Minibinder substitutions against regulator of microtubule dynamics protein 1

A single isoleucine on the target lay against both helices of the starting binder. It sat at one end of a long, largely helical site on regulator of microtubule dynamics protein 1 from Clupeocephala, with nonpolar residues through the middle and lysines and arginines at the far end. All structures and binding outcomes here came from computation, and none was measured.

Target sequence: LWNTGSKKILSTFLWRLARASRDLALLSSISADEKKRLTYEAFDYAKKALEKNQACFAAHKWFAICLSDVGDYEGIKVKIGNSYTIRNHLEQAIELNPKDATSIHILGYWCFAFSELAWYQRKVAAVIFASPPTATYEEALAFFLKAEEVDPNFYSKNLLMLGKTYMMLRDVKRAALWLTKARDYPAVTEEDKQVHKEALELLKKLG

Starting binder sequence: QEIDEEDYEELEEIAREAMEEEGSDDEEEYEELLDALIQFAKPALKISALLNALAKKSRRNDDKDEEQQ

This is the structural model for those sequences.
Amino acid sequence: LWNTGSKKILSTFLWRLARASRDLALLSSISADEKKRLTYEAFDYAKKALEKNQACFAAHKWFAICLSDVGDYEGIKVKIGNSYTIRNHLEQAIELNPKDATSIHILGYWCFAFSELAWYQRKVAAVIFASPPTATYEEALAFFLKAEEVDPNFYSKNLLMLGKTYMMLRDVKRAALWLTKARDYPAVTEEDKQVHKEALELLKKLG
Amino acid sequence: QEIDEEDYEELEEIAREAMEEEGSDDEEEYEELLDALIQFAKPALKISALLNALAKKSRRNDDKDEEQQ
């Protein structure tokens, strides 16, 4: 009655098509009109991938990525409004693939970023958004620690964010430990170099 | 990840429309609403930038993890 193998194969092709369309949209030679067309095409593929197999972790992940991309064309209100949809699909992705440290890190960052907002700002924004995003630094810490557990040293920014989160929780000793790891991470990419610089600056503040 | 002029103008319009819907012309209320919208826009933009950066990082692992399921 039910053909799981066909739906899994089709869903895999569809989220890979979403990824490919997005890769084309990011080429420096692509016109603005073609970039927009490919961005919406990628989102449509990701949506179809999810429809075919809701148990595919990558379908959820690439849906969240592509939804974020189309938000750039639909305005800042839509982008803010999509915040929980993005979180929910990333949560589904890590439930289906608990070793995906990248998705776990993004969830930690989501929590950290919205934890910086004051409660009165959330109350005021509720006039416009039915459910303004909210999170805690404790939630962020749990995700960043989990990402490091499943894939140690996978991302220098995860080390930096662990340090920053311990700073916000007023645990100076653990903050210094993780910021030191971020500072000493072998800096290969430009992002690694930016992490090194920020970790060094934050360590100086801690004394 | 700074809010650009187009996004800022949109946030101003959102705040203005909300004030009109409430029937208020209180400038202090408008400024508080606009500030709150700006503060919510910043994390949304940062998350978008992070998703873009990590899409490349996850390419190879996603294929491998899919094969194991």

That isoleucine was the target's Ile76. The 69-residue binder met it and its neighbours with the first helix, and ran the long second helix across the whole site. Each mutant was built on and compared with the baseline, the best design up to that point.

K57Y with R59A was predicted to be equivalent to the baseline. On the second helix, binder Tyr57 rested on target Phe154, where the lysine had met Tyr155. Binder Ala59 gave up a salt bridge to target Asp23 but also removed a positive charge beside Arg19, effects that may have cancelled.

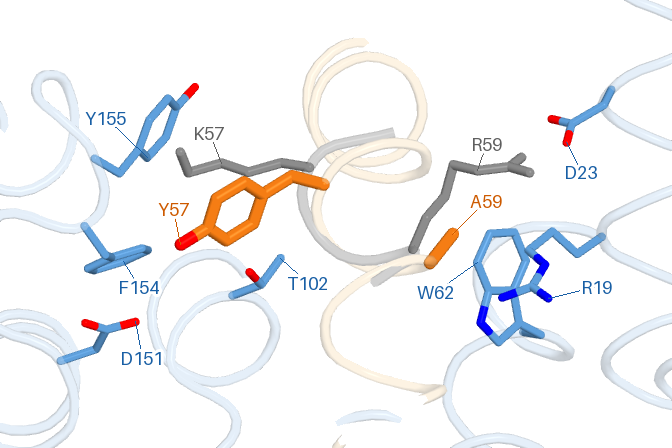
R59A and K57Y near target Arg19, Asp23, Phe154 and Tyr155, with old side chains gray, new ones orange and target residues blue. Here and below, any dashes link polar atoms that lie close in one sampled model; the text goes by what most predictions agree on, which may be fewer bonds.

The L33E, Q39I and A41G form performed worse than the baseline in the model. Early in the second helix, binder Glu33 traded nonpolar packing on target Val124 and Ile128 for a salt bridge to Lys77. Binder Ile39 shifted from target Gln121 to Leu117, and Gly41 hardly reached Ile76. Lost hydrophobic cover was a plausible cause, though no substitution was isolated.

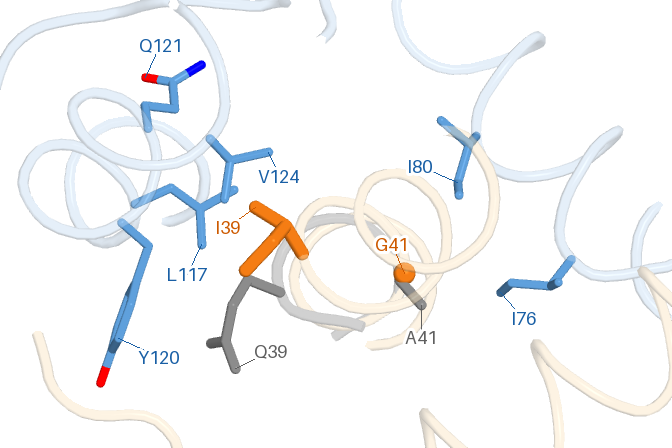
Q39I and A41G with target Ile76, Ile80, Leu117 and Gln121.

With L11S, L51I and L54Q, the predicted grip was no tighter or looser than before. Binder Ser11 only grazed target Ile76, and Gln54 lost Tyr155. Binder Ile51 kept target Ile106 and added Ile65 and Ser68, perhaps making up the difference.

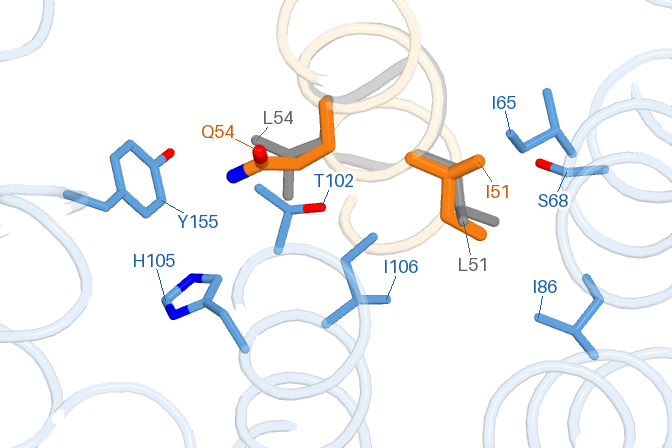
L54Q and L51I with target Ile65, Ser68, Ile106 and Tyr155.

F40Y plus I47L came out level with the baseline in predicted binding. Binder Tyr40 stayed in the pocket lined by target Ile80, Phe114, Leu117 and Ala125, adding a hydrogen bond to the Pro133 backbone. Binder Leu47 kept target Trp110 but lost Tyr109 and Phe114, so a gain at one position could have masked a loss at the other.

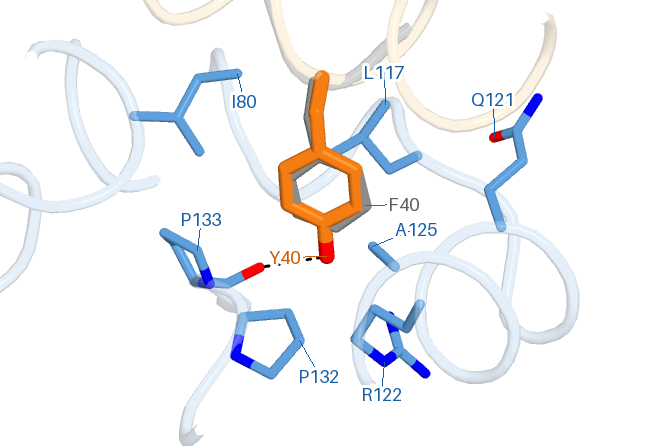
F40Y among target Ile80, Leu117, Ala125 and Pro133.

The L51F and D62E form was computed to perform on a par with the baseline. Binder Phe51 reached beyond target Ile106 to Ala64, Ile65, Ser68 and Leu90, while the longer Glu62 bridged to Arg19 as well as Lys61. Binder Ala55, however, lost its packing on target Trp62 and Ile65.

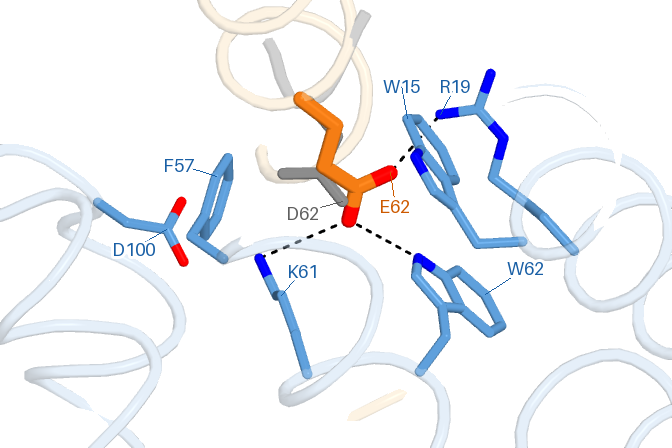
D62E with target Trp15, Arg19, Lys61 and Trp62.

The A36K, A55Y and D65E variant's modelled grip was far looser than before. Binder Lys36 lost the alanine's contacts with target Gln121 and Val124, and Glu65 lost the bonds to Asn97 and Lys99. Binder Tyr55 reached target Leu90 and Ile106 and hydrogen-bonded to Ser103, yet Phe40 slipped from Arg122 and Pro132. Large side chains in place of close-fitting alanines may have disturbed the seating of the helix.

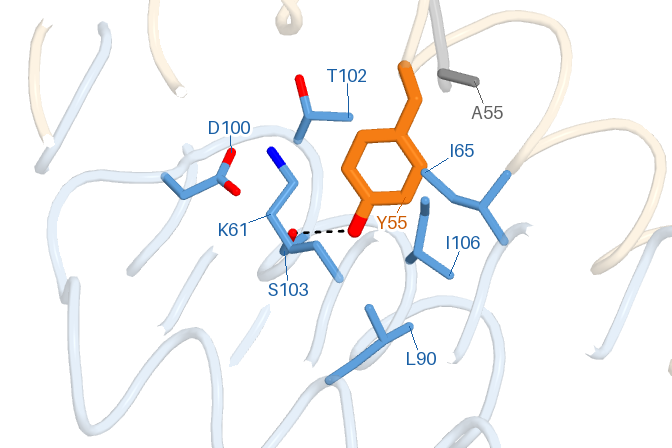
A55Y with target Lys61, Ile65, Leu90, Ser103 and Ile106.

E12R with I14V was predicted to be stronger than the baseline. Both lay on the first helix, where binder position 12 had no lasting target contact in either form. Binder Val14 kept target Lys77 but lost Ile128 in this model. Farther away, binder Leu51 gained target Ile86 and Leu90. The local contacts did not explain the improvement, and both substitutions were carried forward.

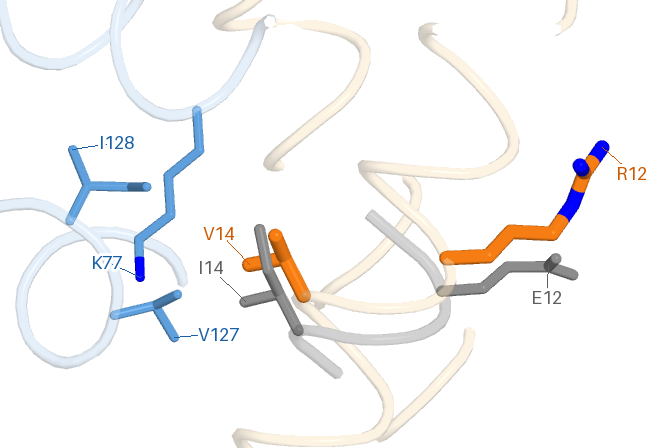
I14V and E12R, shown with target Lys77, Val127 and Ile128.

In the prediction, the F40Y, K46E and L54I form performed better than the baseline. Binder Tyr40 again bonded to the backbone of target Pro133, and packed against Arg122, Ala125 and Pro132. Binder Glu46 hydrogen-bonded to target Tyr109 and removed a positive charge near Lys157. Binder Ile54 kept target Thr102 and Ile106 and picked up Tyr155, while leaving Lys61, Ile65 and Ser103. A better-seated ring and less repulsion were both plausible reasons, but could not be separated. All three substitutions joined the baseline.

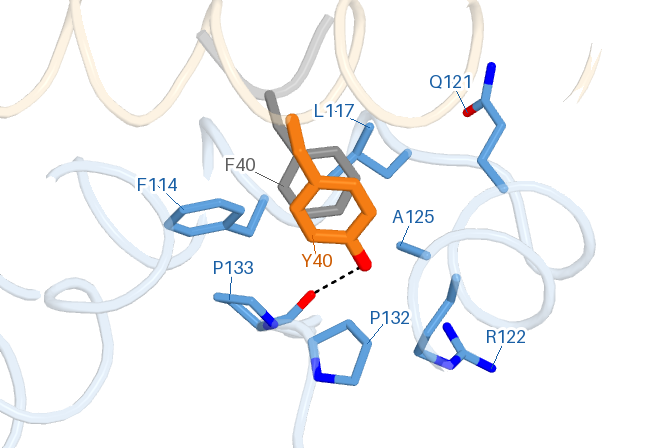
F40Y with target Phe114, Arg122, Ala125, Pro132 and Pro133.

L50E and D65A left the expected grip no tighter or looser than before. Binder Glu50 kept the leucine's packing and added hydrogen bonds to target His105 and Tyr155 and a salt bridge to Lys157. It also sat near the like-charged target Glu191, and binder Glu46 lost Tyr109. Binder Ala65 gave up target Asn97 and Lys99, retaining only Phe57.

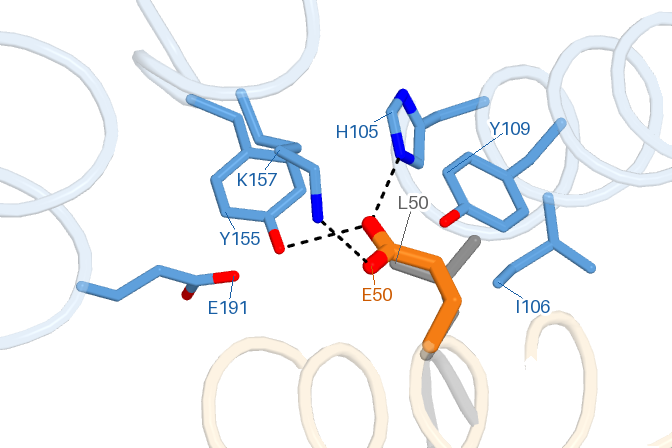
L50E with target His105, Tyr155, Lys157 and Glu191.

The combination of Y40Q, L51F and D65N was predicted to be far weaker than the baseline. Binder Gln40 touched only target Ile80 and Ala125, losing the rest of the pocket and the backbone bond. Binder Phe51 broadened its packing, and Asn65 lost the salt bridge to target Lys99. Since earlier mutants had tolerated Phe51 and the loss of that bridge, removing the ring at 40 was the likeliest cause.

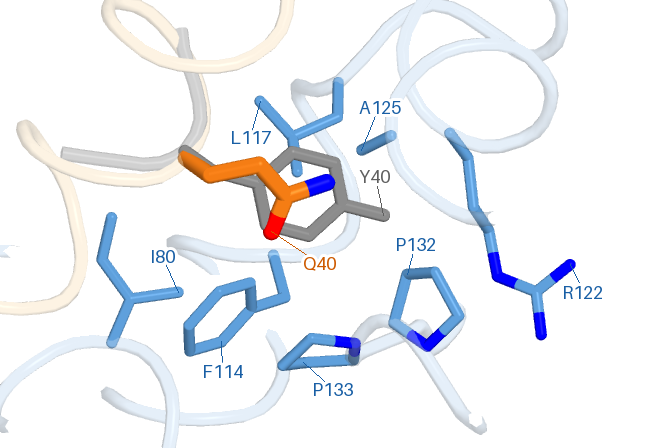
Y40Q with target Ile80, Phe114, Ala125 and Pro133.

The P43A and D65A form performed on a par with the baseline in the model. Binder Ala43 covered target Ala113 and Phe114 as the proline had. Ala65, near the end of the binder, again dropped target Asn97 and Lys99, suggesting that these polar contacts added little, perhaps because water competed for them.

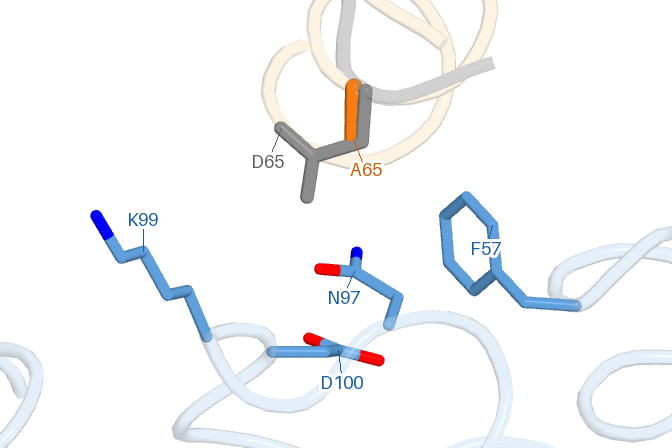
D65A with target Phe57, Asn97 and Lys99.

With A41G, K57Y and D62G, the computed grip was about the same as before. Binder Gly41 only brushed target Ile76 and Ile80, and Gly62 lost all the aspartate's contacts, including the salt bridge to Lys61 and an unfavorable approach to Asp100. Binder Tyr57 spread over target Thr102, Phe154 and Tyr155, which may have compensated.

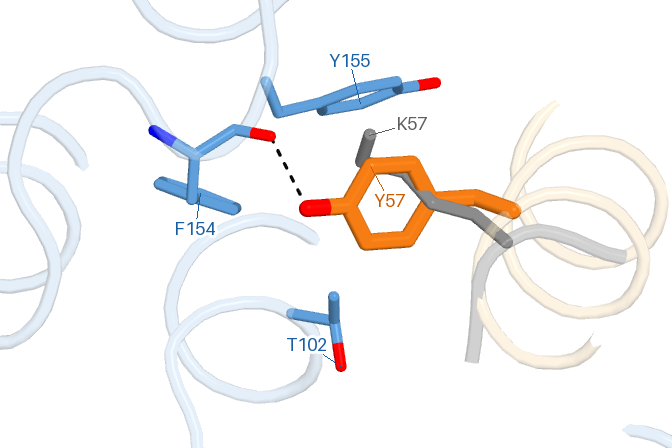
K57Y with target Thr102, Phe154 and Tyr155.

L50E with A53S was equivalent to the baseline in predicted strength. Binder Glu50 rebuilt its network with target His105, Tyr155 and Lys157, and Ser53 hydrogen-bonded to Glu191. Binder Glu46 again lost target Tyr109. The new bonds may only have repaid that loss and the cost of stripping water from a carboxylate.

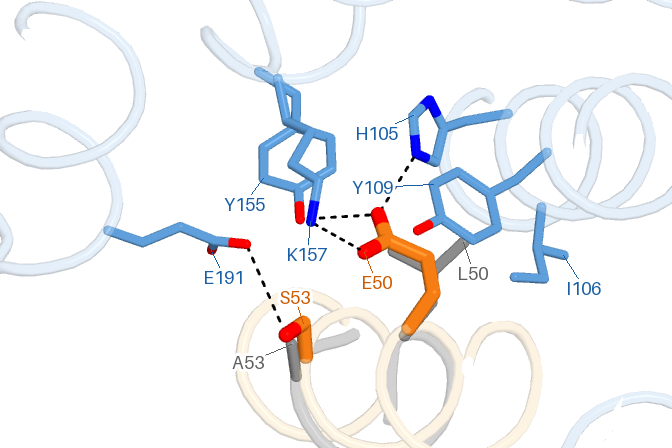
L50E and A53S with target His105, Tyr155, Lys157 and Glu191.

The D7E and A55L form was modelled as performing worse than the baseline. Binder Glu7 largely lost the aspartate's contact with target Ile76. Binder Leu55 met the same target residues as the alanine, Trp62 and Ile65, while binder Leu51 lost Ile86 and Ser58 lost its bond to Lys61. Crowding at 55 would fit both this result and the Tyr55 mutant, though neither tested it alone.

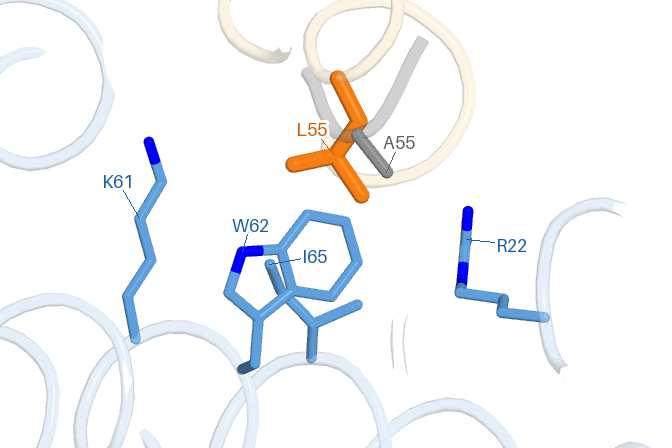
A55L with target Arg22, Lys61, Trp62 and Ile65.

The A44F, I54L and Q69M variant's predicted grip was looser than before. Binder Phe44 extended from target Ile80 to Ser83, Phe114 and Pro133, while Tyr40 lost Phe114 and Arg122, as if the two rings competed for one pocket. Binder Leu54 kept the isoleucine's partners, and the terminal Met69 lost hydrogen bonds to target Lys8 and Leu96.

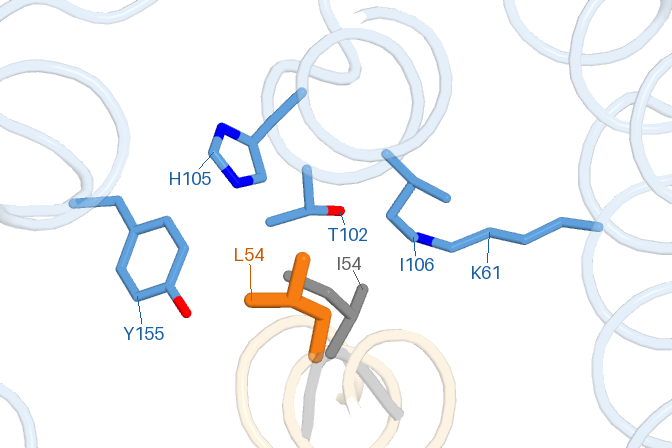
I54L with target Thr102, Ile106 and Tyr155.

E10D, L45F and E46K together were predicted to be weaker than the baseline. The shorter binder Asp10 lost the hydrogen bonds to the backbone of target Ile76 and Lys77. Binder Phe45 kept the leucine's partners, and Lys46 traded the bond to target Tyr109 for a salt bridge to Glu116. Binder Tyr40 also lost its bond to target Pro133, so several losses may have contributed.

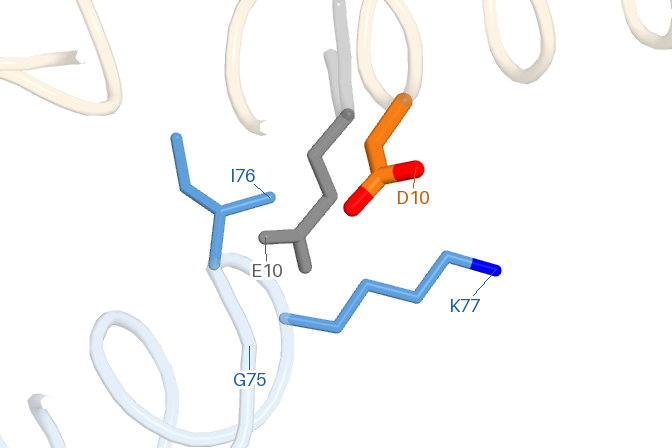
E10D with target Gly75, Ile76 and Lys77.

The best design overall carried E12R, I14V, F40Y, K46E and L54I. It was predicted to bind better than the starting design, with a confidently modelled interface.

Final binder sequence: QEIDEEDYEELREVAREAMEEEGSDDEEEYEELLDALIQYAKPALEISALLNAIAKKSRRNDDKDEEQQ

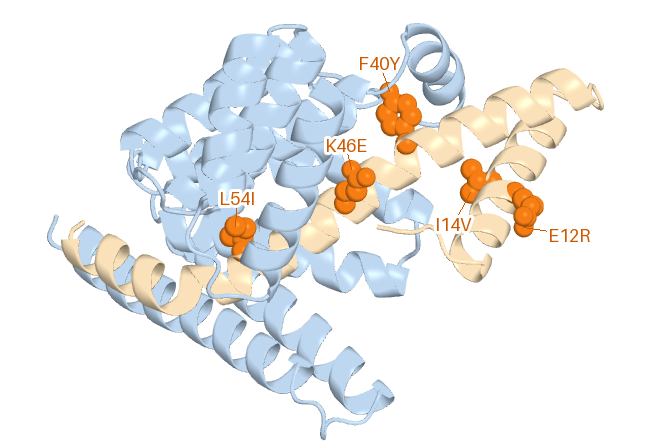
The final complex, with the target pale blue, the binder pale orange and side chains that differ from the start as orange spheres.

The predictions favored an aromatic ring at binder position 40, with tyrosine able to reach the backbone of target Pro133. Nonpolar side chains at binder 33, 47, 51 and 54 covered the target's Ile128, Trp110 and Ile106, although 51 and 54 accepted some variety. Glutamate suited binder 10, long enough to reach the backbone of target Ile76 and Lys77, and binder 46, beside target Tyr109. Arg12 and Val14 belonged to the favored binder without a clear structural reason.

Alanines at binder 36, 44 and 55 seemed best kept small, since every mutant that enlarged one had poorer predicted binding. A polar residue at 40 and a charge at 33 also looked worth avoiding, with the caution that all these substitutions came in groups. Extra polar bonds at binder 50 and 53 brought no net predicted gain, and the salt bridges from 59, 62 and 65 appeared dispensable in the combinations tried.